# A nanobody interface on a putative HNH endonuclease

## The starting design

The target is a putative DNA-binding HNH endonuclease from Perisivirus Pr, possibly a single domain of the protein.

Target sequence: MDYDCISKLIKYSPESGKLFWVKRDDVCKSWNTRYAGKEAFTATLNGYKYGKILGKNYYAHRIAWLIMNGEFADEIDHIDGNRSNNIYNNLRSVSHQNNMKKYNYAVKQ

Starting nanobody (VHH), 124 residues: QVQLQESGGGLEQAGDSLRLSCAASGLTVSSYAMGWFRQAPGKEREFVAYITRLQGVTYYTNSVKGRFTISRDNAKNTVYLQMNSLKPEDTAVYYCARVLGGSVYERLSRADYWGQGTQVTVSS

A model of the two together, with the target as the first chain:
């Protein structure tokens, strides 16, 4: 599922870190009354926020990154260590950081 | 050939408002994330504001939040920066660019098609 599809279903607030259901024309009115505009991805798994979009599971931070950057990242780090804090300033791609951590660890030894 | 043309800069007093424009040719502004950056004398170019492709989610550096607003007009193929409550610290050459994604820490390095810039000077 790509950026164009997900962007029509989920809205992200970078200042609050929250995801929200978007109103949909392809569902019954009772779904929109119950969910549209309400916070999505409120369930947790191992401290991470997660949810389903069209039957498939996603972590909230991966959707937040996709919305802001147009593509999924390989790995995303929560800078403050709080896995539920998806404020955009708290998210960082991990591939370069993993290399820096490995390098810094080796230098200290 | 892609070109971005900034305009609307000038000499303003603190507290004034100014709107910058970024007209694009060879590039459709609605098809990409777009950003504003600035470079003060003797300083490195820095990120100011960003608008995403589809949702139009906006994001701002802390020093301009609540004062500046990025927007775009797809019919005019133009990106705007509305600058309110100007401060002397806002004095810089302002640049428009396409942003190819990345973290907030990578936006400068992942920007391209830089315009020539427009000077904004704010006197106290």

Residues are numbered sequentially along each chain, not by an antibody scheme. All structures here are predictions, and every statement about binding is computed from their interfaces rather than measured.

The nanobody sits on the target mainly through two loops. In CDR2, Tyr50, Thr52, Val57 and Tyr59 gather around target Met68, while Arg53, Leu54 and Gln55 meet the target's N-terminal helix and the strand after it. In CDR3, Gly102 hydrogen-bonds through its backbone to target Asn69 and Tyr88, Ser103 rests against target Trp65, and Val104 and Arg107 lie on Tyr88. Framework residue Lys65 forms a salt bridge with target Glu15.

Each round mutates the nanobody in the best design so far and is compared with that design.

## The CDR2 tip and the CDR3 loop

Round 1 introduces p.Gln55Tyr + p.Gly101Tyr, and predicted affinity falls sharply. Gln55 in CDR2 had hydrogen-bonded to the backbone of target Ser7 and Ile10, whereas Gly101 in CDR3 only grazed target Asn69. The variant has no reliable pose. A tyrosine ring cannot easily reproduce the bonds of a slender amide, but either mutation could be responsible.

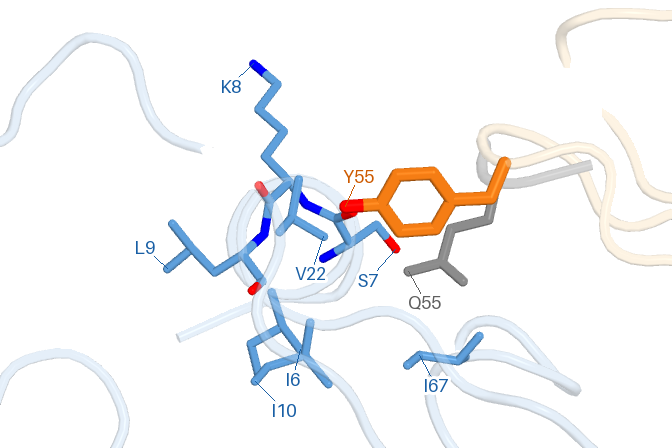
The p.Gln55Tyr site, laid onto the earlier pose near target Ser7, Ile10 and Ile67, with the old side chain gray, the new one orange and target residues blue. The close-ups each come from a single predicted structure, whose polar contacts are dashed; the text goes by what most predictions agree on, which may be fewer bonds.

With p.Leu54Gly in round 2, predicted affinity is essentially unchanged. Leu54 in CDR2 had covered target Tyr3, Asp4 and Ser7 and made a backbone hydrogen bond to Tyr3, which glycine merely brushes. Binder Arg53 now makes a backbone bond to Tyr3, and CDR3 gains contacts with target Asn89, perhaps offsetting the loss. The starting design is retained.

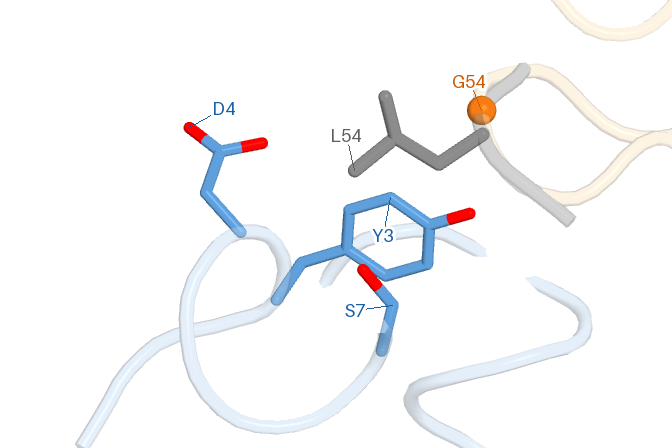
Close-up of p.Leu54Gly with target Tyr3, Asp4 and Ser7.

Round 3 tests p.Gln55Trp + p.Val57Trp, for which predicted binding is much weaker. Both lie in CDR2, where Gln55 bonded to the target backbone and Val57 fitted against target Pro14 and Met68. No dependable arrangement emerges. Two indole rings may be too bulky for this close-fitting stretch, although their separate effects are unknown.

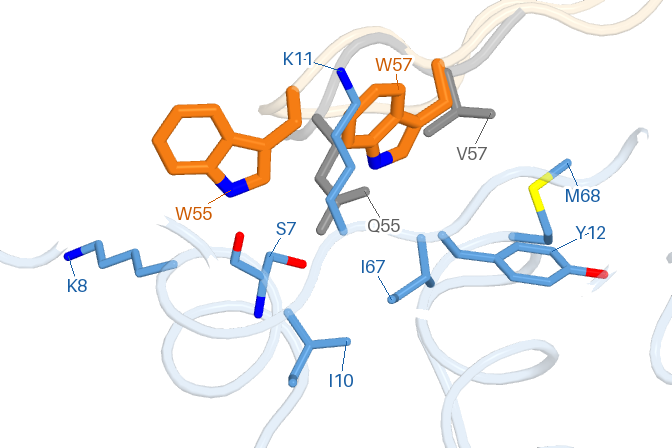
The p.Gln55Trp + p.Val57Trp pair laid onto the earlier pose, near target Ser7, Lys11 and Met68.

The modelled interface deteriorates in round 4 with p.Gly102Ser + p.Glu106Leu, both in CDR3. Gly102 had brought its backbone up to target Asn69 and Tyr88, and Glu106 had only skimmed target His96. The variant's placement is uncertain. Even a small side chain might disturb the glycine's approach, but the loss of the charge may also matter.

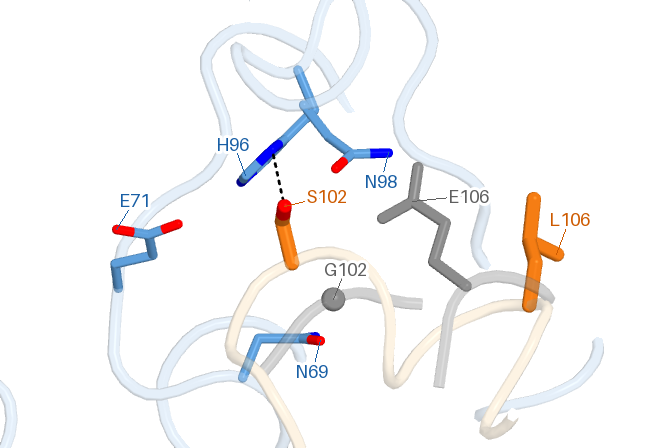
Close-up of p.Gly102Ser + p.Glu106Leu with target Asn69, Glu71 and His96.

In round 5, p.Arg53Ala + p.Gly102Asp lowers predicted affinity steeply. Alanine cannot keep the salt bridge between CDR2 Arg53 and target Asp4, while aspartate adds bulk and negative charge where the binder backbone met target Asn69. Without a trustworthy pose, neither explanation can be preferred.

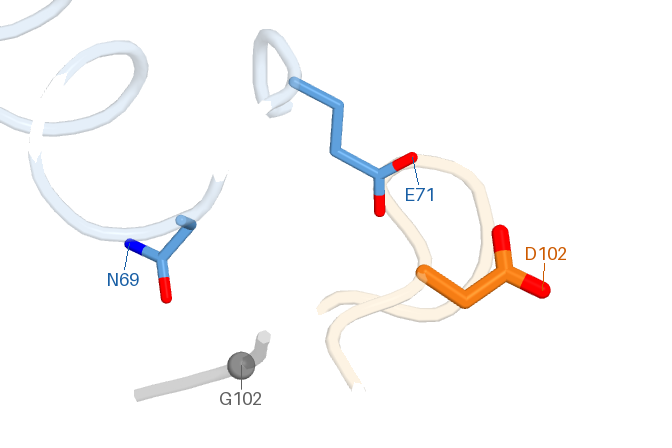
The p.Gly102Asp site laid onto the earlier pose, beside target Asn69 and Glu71.

Round 6 combines p.Ser103Ile + p.Arg110Gly in CDR3, and predicted binding is weaker. Ser103 had rested on target Trp65, and Arg110 made glancing contact with target Glu71. The model does not settle on a position. Branched isoleucine could crowd the contact, or glycine could loosen the loop. The starting design remains the best design so far.

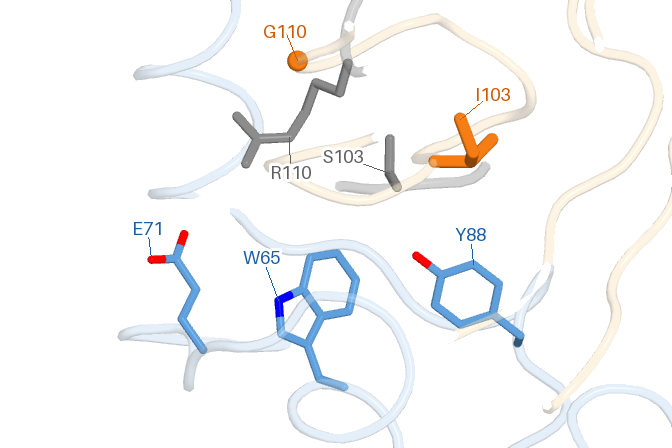
Close-up of p.Ser103Ile + p.Arg110Gly with target Trp65, Glu71 and Tyr88.

## The surface around target Met68 and Tyr88

Round 7 makes the single mutation p.Arg107Trp, and predicted affinity rises substantially. Arginine at this CDR3 position had hydrogen-bonded to target Tyr88 and lain against it. Tryptophan gives up the bond but spans both Tyr88 and Met68, suggesting that these helical residues suit a broad, nonpolar ring. The gain comes even though binder Arg53 loses its salt bridge to target Asp4 and bonds to the backbone of target Gly70 instead. This variant becomes the best design so far.

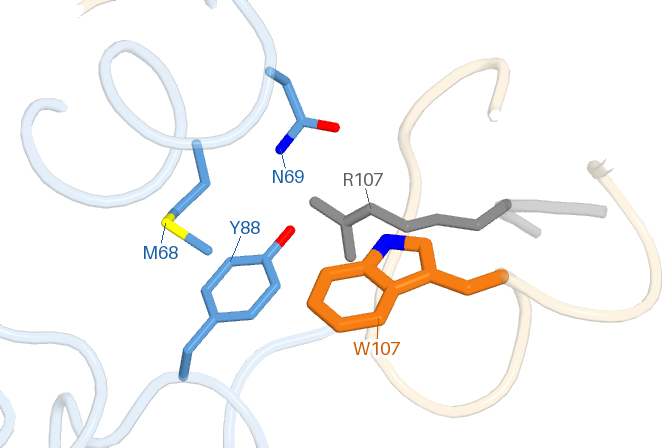
Close-up of p.Arg107Trp with target Met68, Asn69 and Tyr88.

Adding p.Thr52Ser + p.Leu100Arg in round 8 improves the modelled interface. Like threonine, Ser52 in CDR2 lies against target Met68, but it also hydrogen-bonds to the backbone of target Ile67, which binder Leu54 now touches too. Losing a methyl group may let the hydroxyl turn toward that backbone. Binder position 100 in CDR3 has no persistent target contact as either residue, yet an indirect contribution is possible. Both mutations are carried forward.

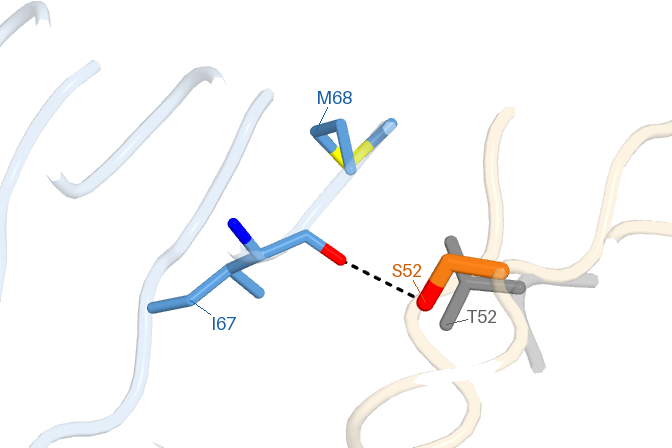
Close-up of p.Thr52Ser with target Ile67 and Met68.

Predicted affinity is far lower after p.Tyr50Leu + p.Tyr59Gln in round 9. Tyr50 had lain against target Met68 and hydrogen-bonded to its backbone, whereas leucine has no hydroxyl and hardly reaches it. Gln59 keeps the contact with target Pro14 and adds a bond to target Asn89. The contacts point toward position 50 as the costlier CDR2 mutation, without isolating it.

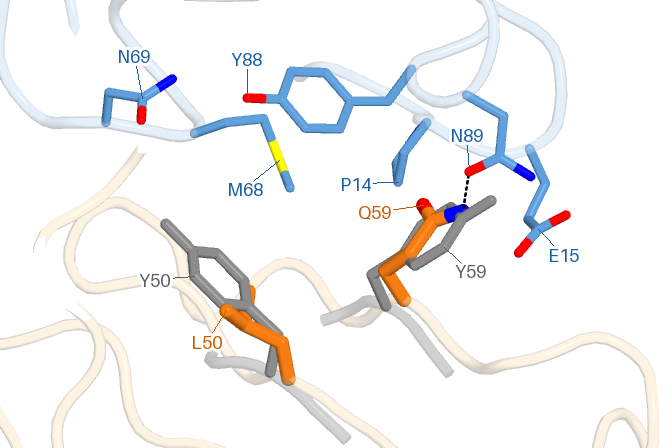
Close-up of p.Tyr50Leu + p.Tyr59Gln with target Pro14, Met68 and Asn89.

Round 10 pairs p.Tyr59Ile + p.Gly102Ile, and the modelled interface deteriorates badly. One mutation removes the ring lying on target Pro14, and the other puts a branched side chain where the binder backbone bonded to target Asn69 and Tyr88. The resulting pose is too uncertain to show which matters more.

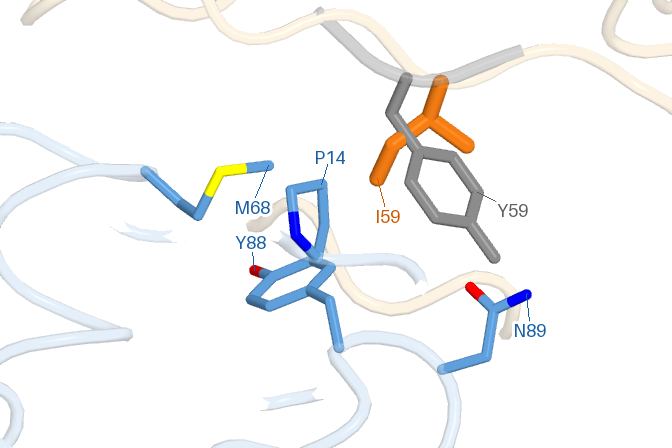
Close-up of p.Tyr59Ile with target Pro14, Met68, Tyr88 and Asn89.

In round 11, p.Gly102Thr alone makes predicted binding much weaker. Threonine keeps the backbone bonds to target Asn69 and Tyr88 and even adds contact with target His96, so the contacts do not explain the drop. The loop may need a backbone shape or a close fit that glycine allows, which would also accord with the serine, aspartate and isoleucine variants.

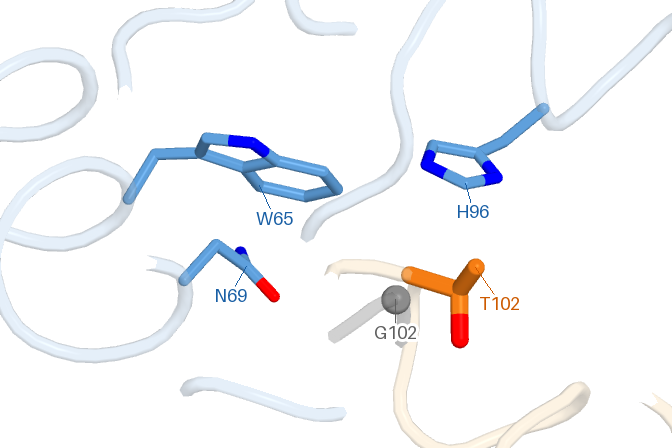
Close-up of p.Gly102Thr with target Trp65, Asn69 and His96.

Round 12 introduces p.Arg53Lys, with no appreciable shift in predicted affinity. Lysine preserves the positive charge in CDR2 and the contact with target Gly70, but not the hydrogen bond to its backbone. Binder Gln55 also loses its bond to target Ser7. These bonds appear to contribute little in this setting, and Arg53 stays.

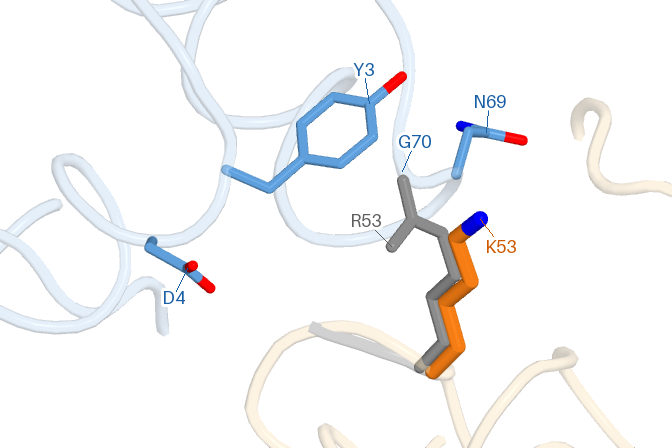
Close-up of p.Arg53Lys with target Tyr3, Asp4 and Gly70.

With p.Trp107Leu in round 13, predicted affinity falls. Tryptophan had bridged target Met68 and Tyr88, but leucine only just reaches Tyr88. Binder Tyr59 gains contact with Tyr88 without making up the difference. Hydrophobicity alone therefore seems insufficient here, and the ring's reach probably matters. The round 8 design is retained.

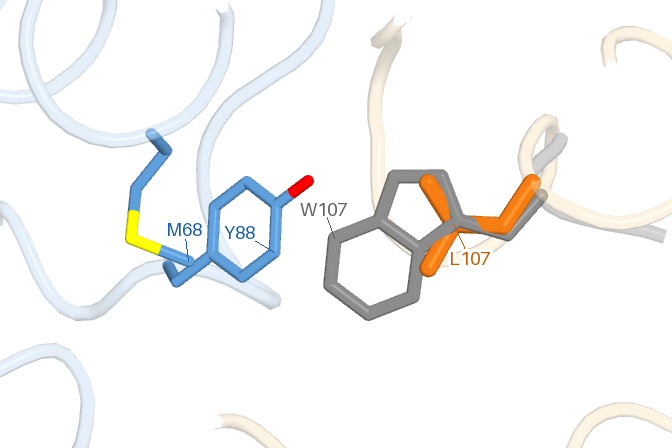
Close-up of p.Trp107Leu with target Met68 and Tyr88.

## The flanks near target Tyr3, Arg92 and His96

Round 14 applies p.Leu54Gly + p.Ser103Ala, and predicted binding is stronger. Leu54 had been touching target Tyr3, Leu66, Ile67 and Gly70, while glycine keeps only a faint contact with Tyr3. Binder Arg53 returns to Tyr3 and restores its salt bridge with target Asp4, although it and Ser52 lose their bonds to the backbone of target Gly70 and Ile67, respectively. In CDR3, Ala103 rests against target Arg92, as serine did by this stage.

Removing the leucine may let CDR2 settle against the N-terminal helix. However, that mutation alone was neutral in the starting design, so the gain could reflect the alanine, the changed background or their combination. The pair joins the best design so far.

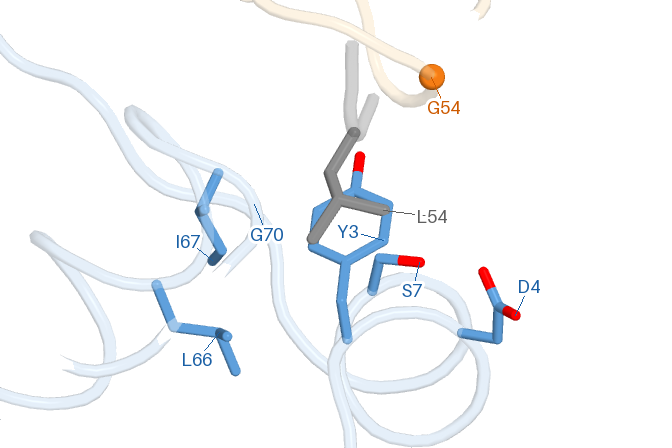
Close-up of p.Leu54Gly with target Tyr3, Asp4, Ile67 and Gly70.

Predicted affinity holds roughly level with p.Arg110Tyr in round 15. Arginine at this CDR3 position scarcely met target His96. Tyrosine bonds to the His96 backbone and lies against both His96 and target Met100. The added contacts bring no clear benefit, for reasons the model does not reveal, and the mutation is not kept.

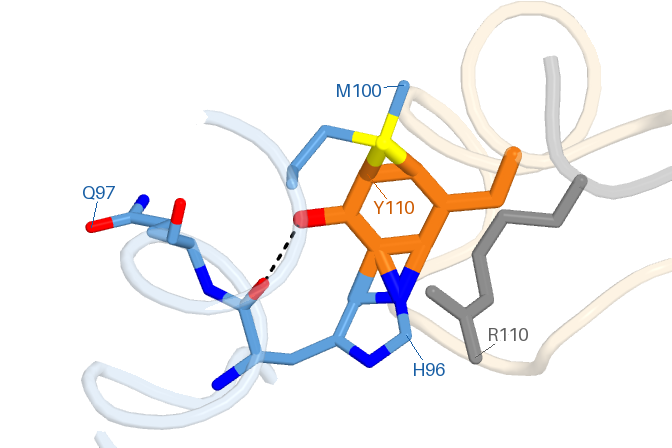
Close-up of p.Arg110Tyr with target His96, Gln97 and Met100.

Round 16 tests p.Ala103Trp, and predicted affinity is lower. The ring keeps alanine's contact with target Arg92 and extends to target Ile79, but binder Tyr105 loses its own contact with Arg92. A large side chain here may displace a useful neighbour, so alanine is retained.

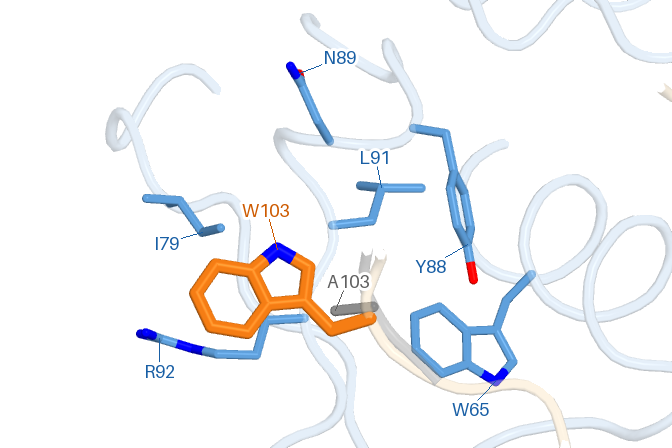
Close-up of p.Ala103Trp with target Ile79, Tyr88 and Arg92.

In round 17, p.Tyr105Lys + p.Trp107Val causes a large fall in predicted affinity. Tyr105 had lain against target Arg92, and Trp107 against target Met68 and Tyr88. Neither replacement holds a lasting contact. Lysine would bring like charge toward Arg92, and valine is shorter than the leucine that already fell short, so both CDR3 mutations may contribute.

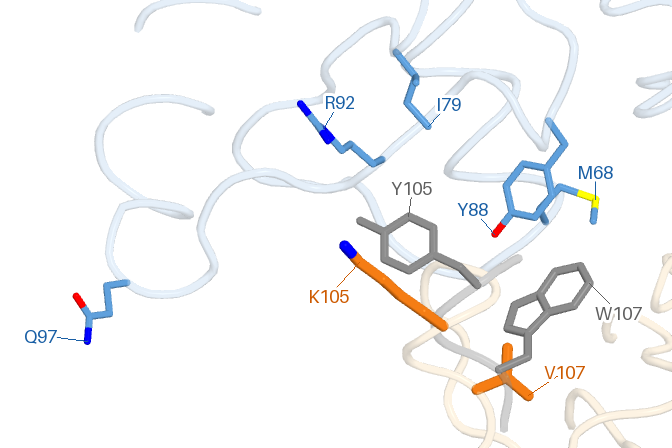
Close-up of p.Tyr105Lys + p.Trp107Val with target Met68, Tyr88 and Arg92.

## CDR2 and CDR3 beside target Met68

Round 18 introduces p.Ser52Arg + p.Glu106Leu, and predicted binding is far weaker. Ser52 had sat against target Met68, while Glu106 had come to hydrogen-bond with target His96. Arginine may be too long for the first site, and leucine's side chain cannot make the bond at the second. No convincing pose is available to separate these effects.

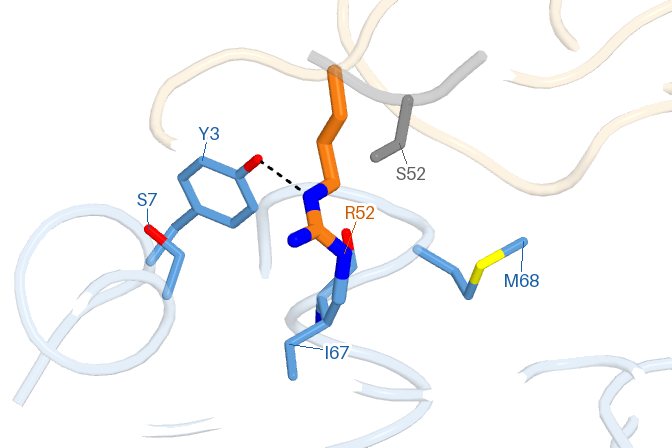
Close-up of p.Ser52Arg with target Tyr3, Ser7, Ile67 and Met68.

With p.Tyr50Gly + p.Trp107Tyr in round 19, the modelled interface deteriorates severely. Both original rings had touched target Met68, and Tyr50 also bonded to its backbone. Glycine removes one ring and tyrosine shrinks the other, and the complex has no well-defined arrangement. Whether Tyr107 would be tolerated alone remains unknown.

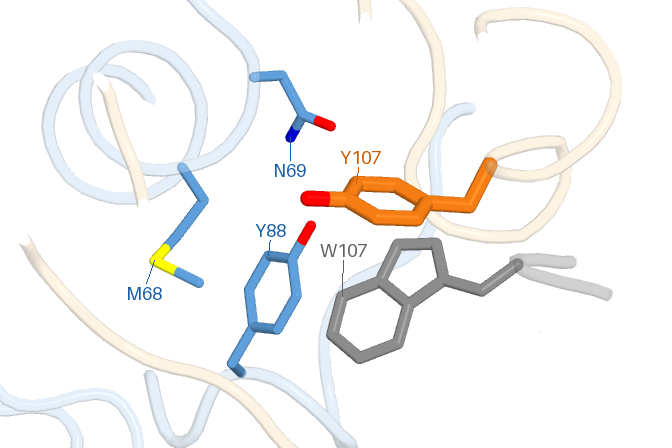
Close-up of p.Trp107Tyr with target Met68, Asn69 and Tyr88.

## The complex and the target's preferences

The best design overall comes from round 14 and carries p.Thr52Ser + p.Leu54Gly + p.Leu100Arg + p.Ser103Ala + p.Arg107Trp. Its modelled interface is well defined, and its predicted affinity is far higher than that of the starting design.

Final sequence: QVQLQESGGGLEQAGDSLRLSCAASGLTVSSYAMGWFRQAPGKEREFVAYISRGQGVTYYTNSVKGRFTISRDNAKNTVYLQMNSLKPEDTAVYYCARVRGGAVYEWLSRADYWGQGTQVTVSS

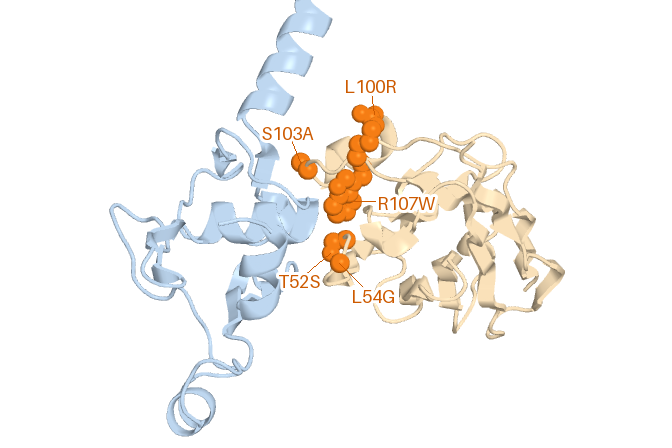
The whole final complex, with the target pale blue, the binder pale orange and the side chains that differ from the start as orange spheres.

The predictions favor a binder that encloses target Met68 and Tyr88. The clearest preferences, each isolated by a single mutation, are tryptophan at binder position 107 to span those residues, glycine at 102 for backbone bonds to target Asn69 and Tyr88, and alanine rather than tryptophan at 103 beside target Arg92.

Paired mutations give less direct support for the rest of the binder. Around target Met68 and Pro14, the favored design has Tyr50, a small residue at 52, Val57 and Tyr59. It uses Gln55 to bond to the target's N-terminal backbone, Tyr105 against target Arg92 and Glu106 against target His96. Beside a glycine at 54, Arg53 pairs with target Asp4, while framework Lys65 pairs with target Glu15.

The predictions disfavor a side chain at binder position 102, a smaller aliphatic residue at 107 and bulk at 103. Less certainly, they also disfavor large replacements at 52, 55 and 57 and the loss of Tyr50. Extra contacts toward target His96 do not by themselves raise predicted affinity.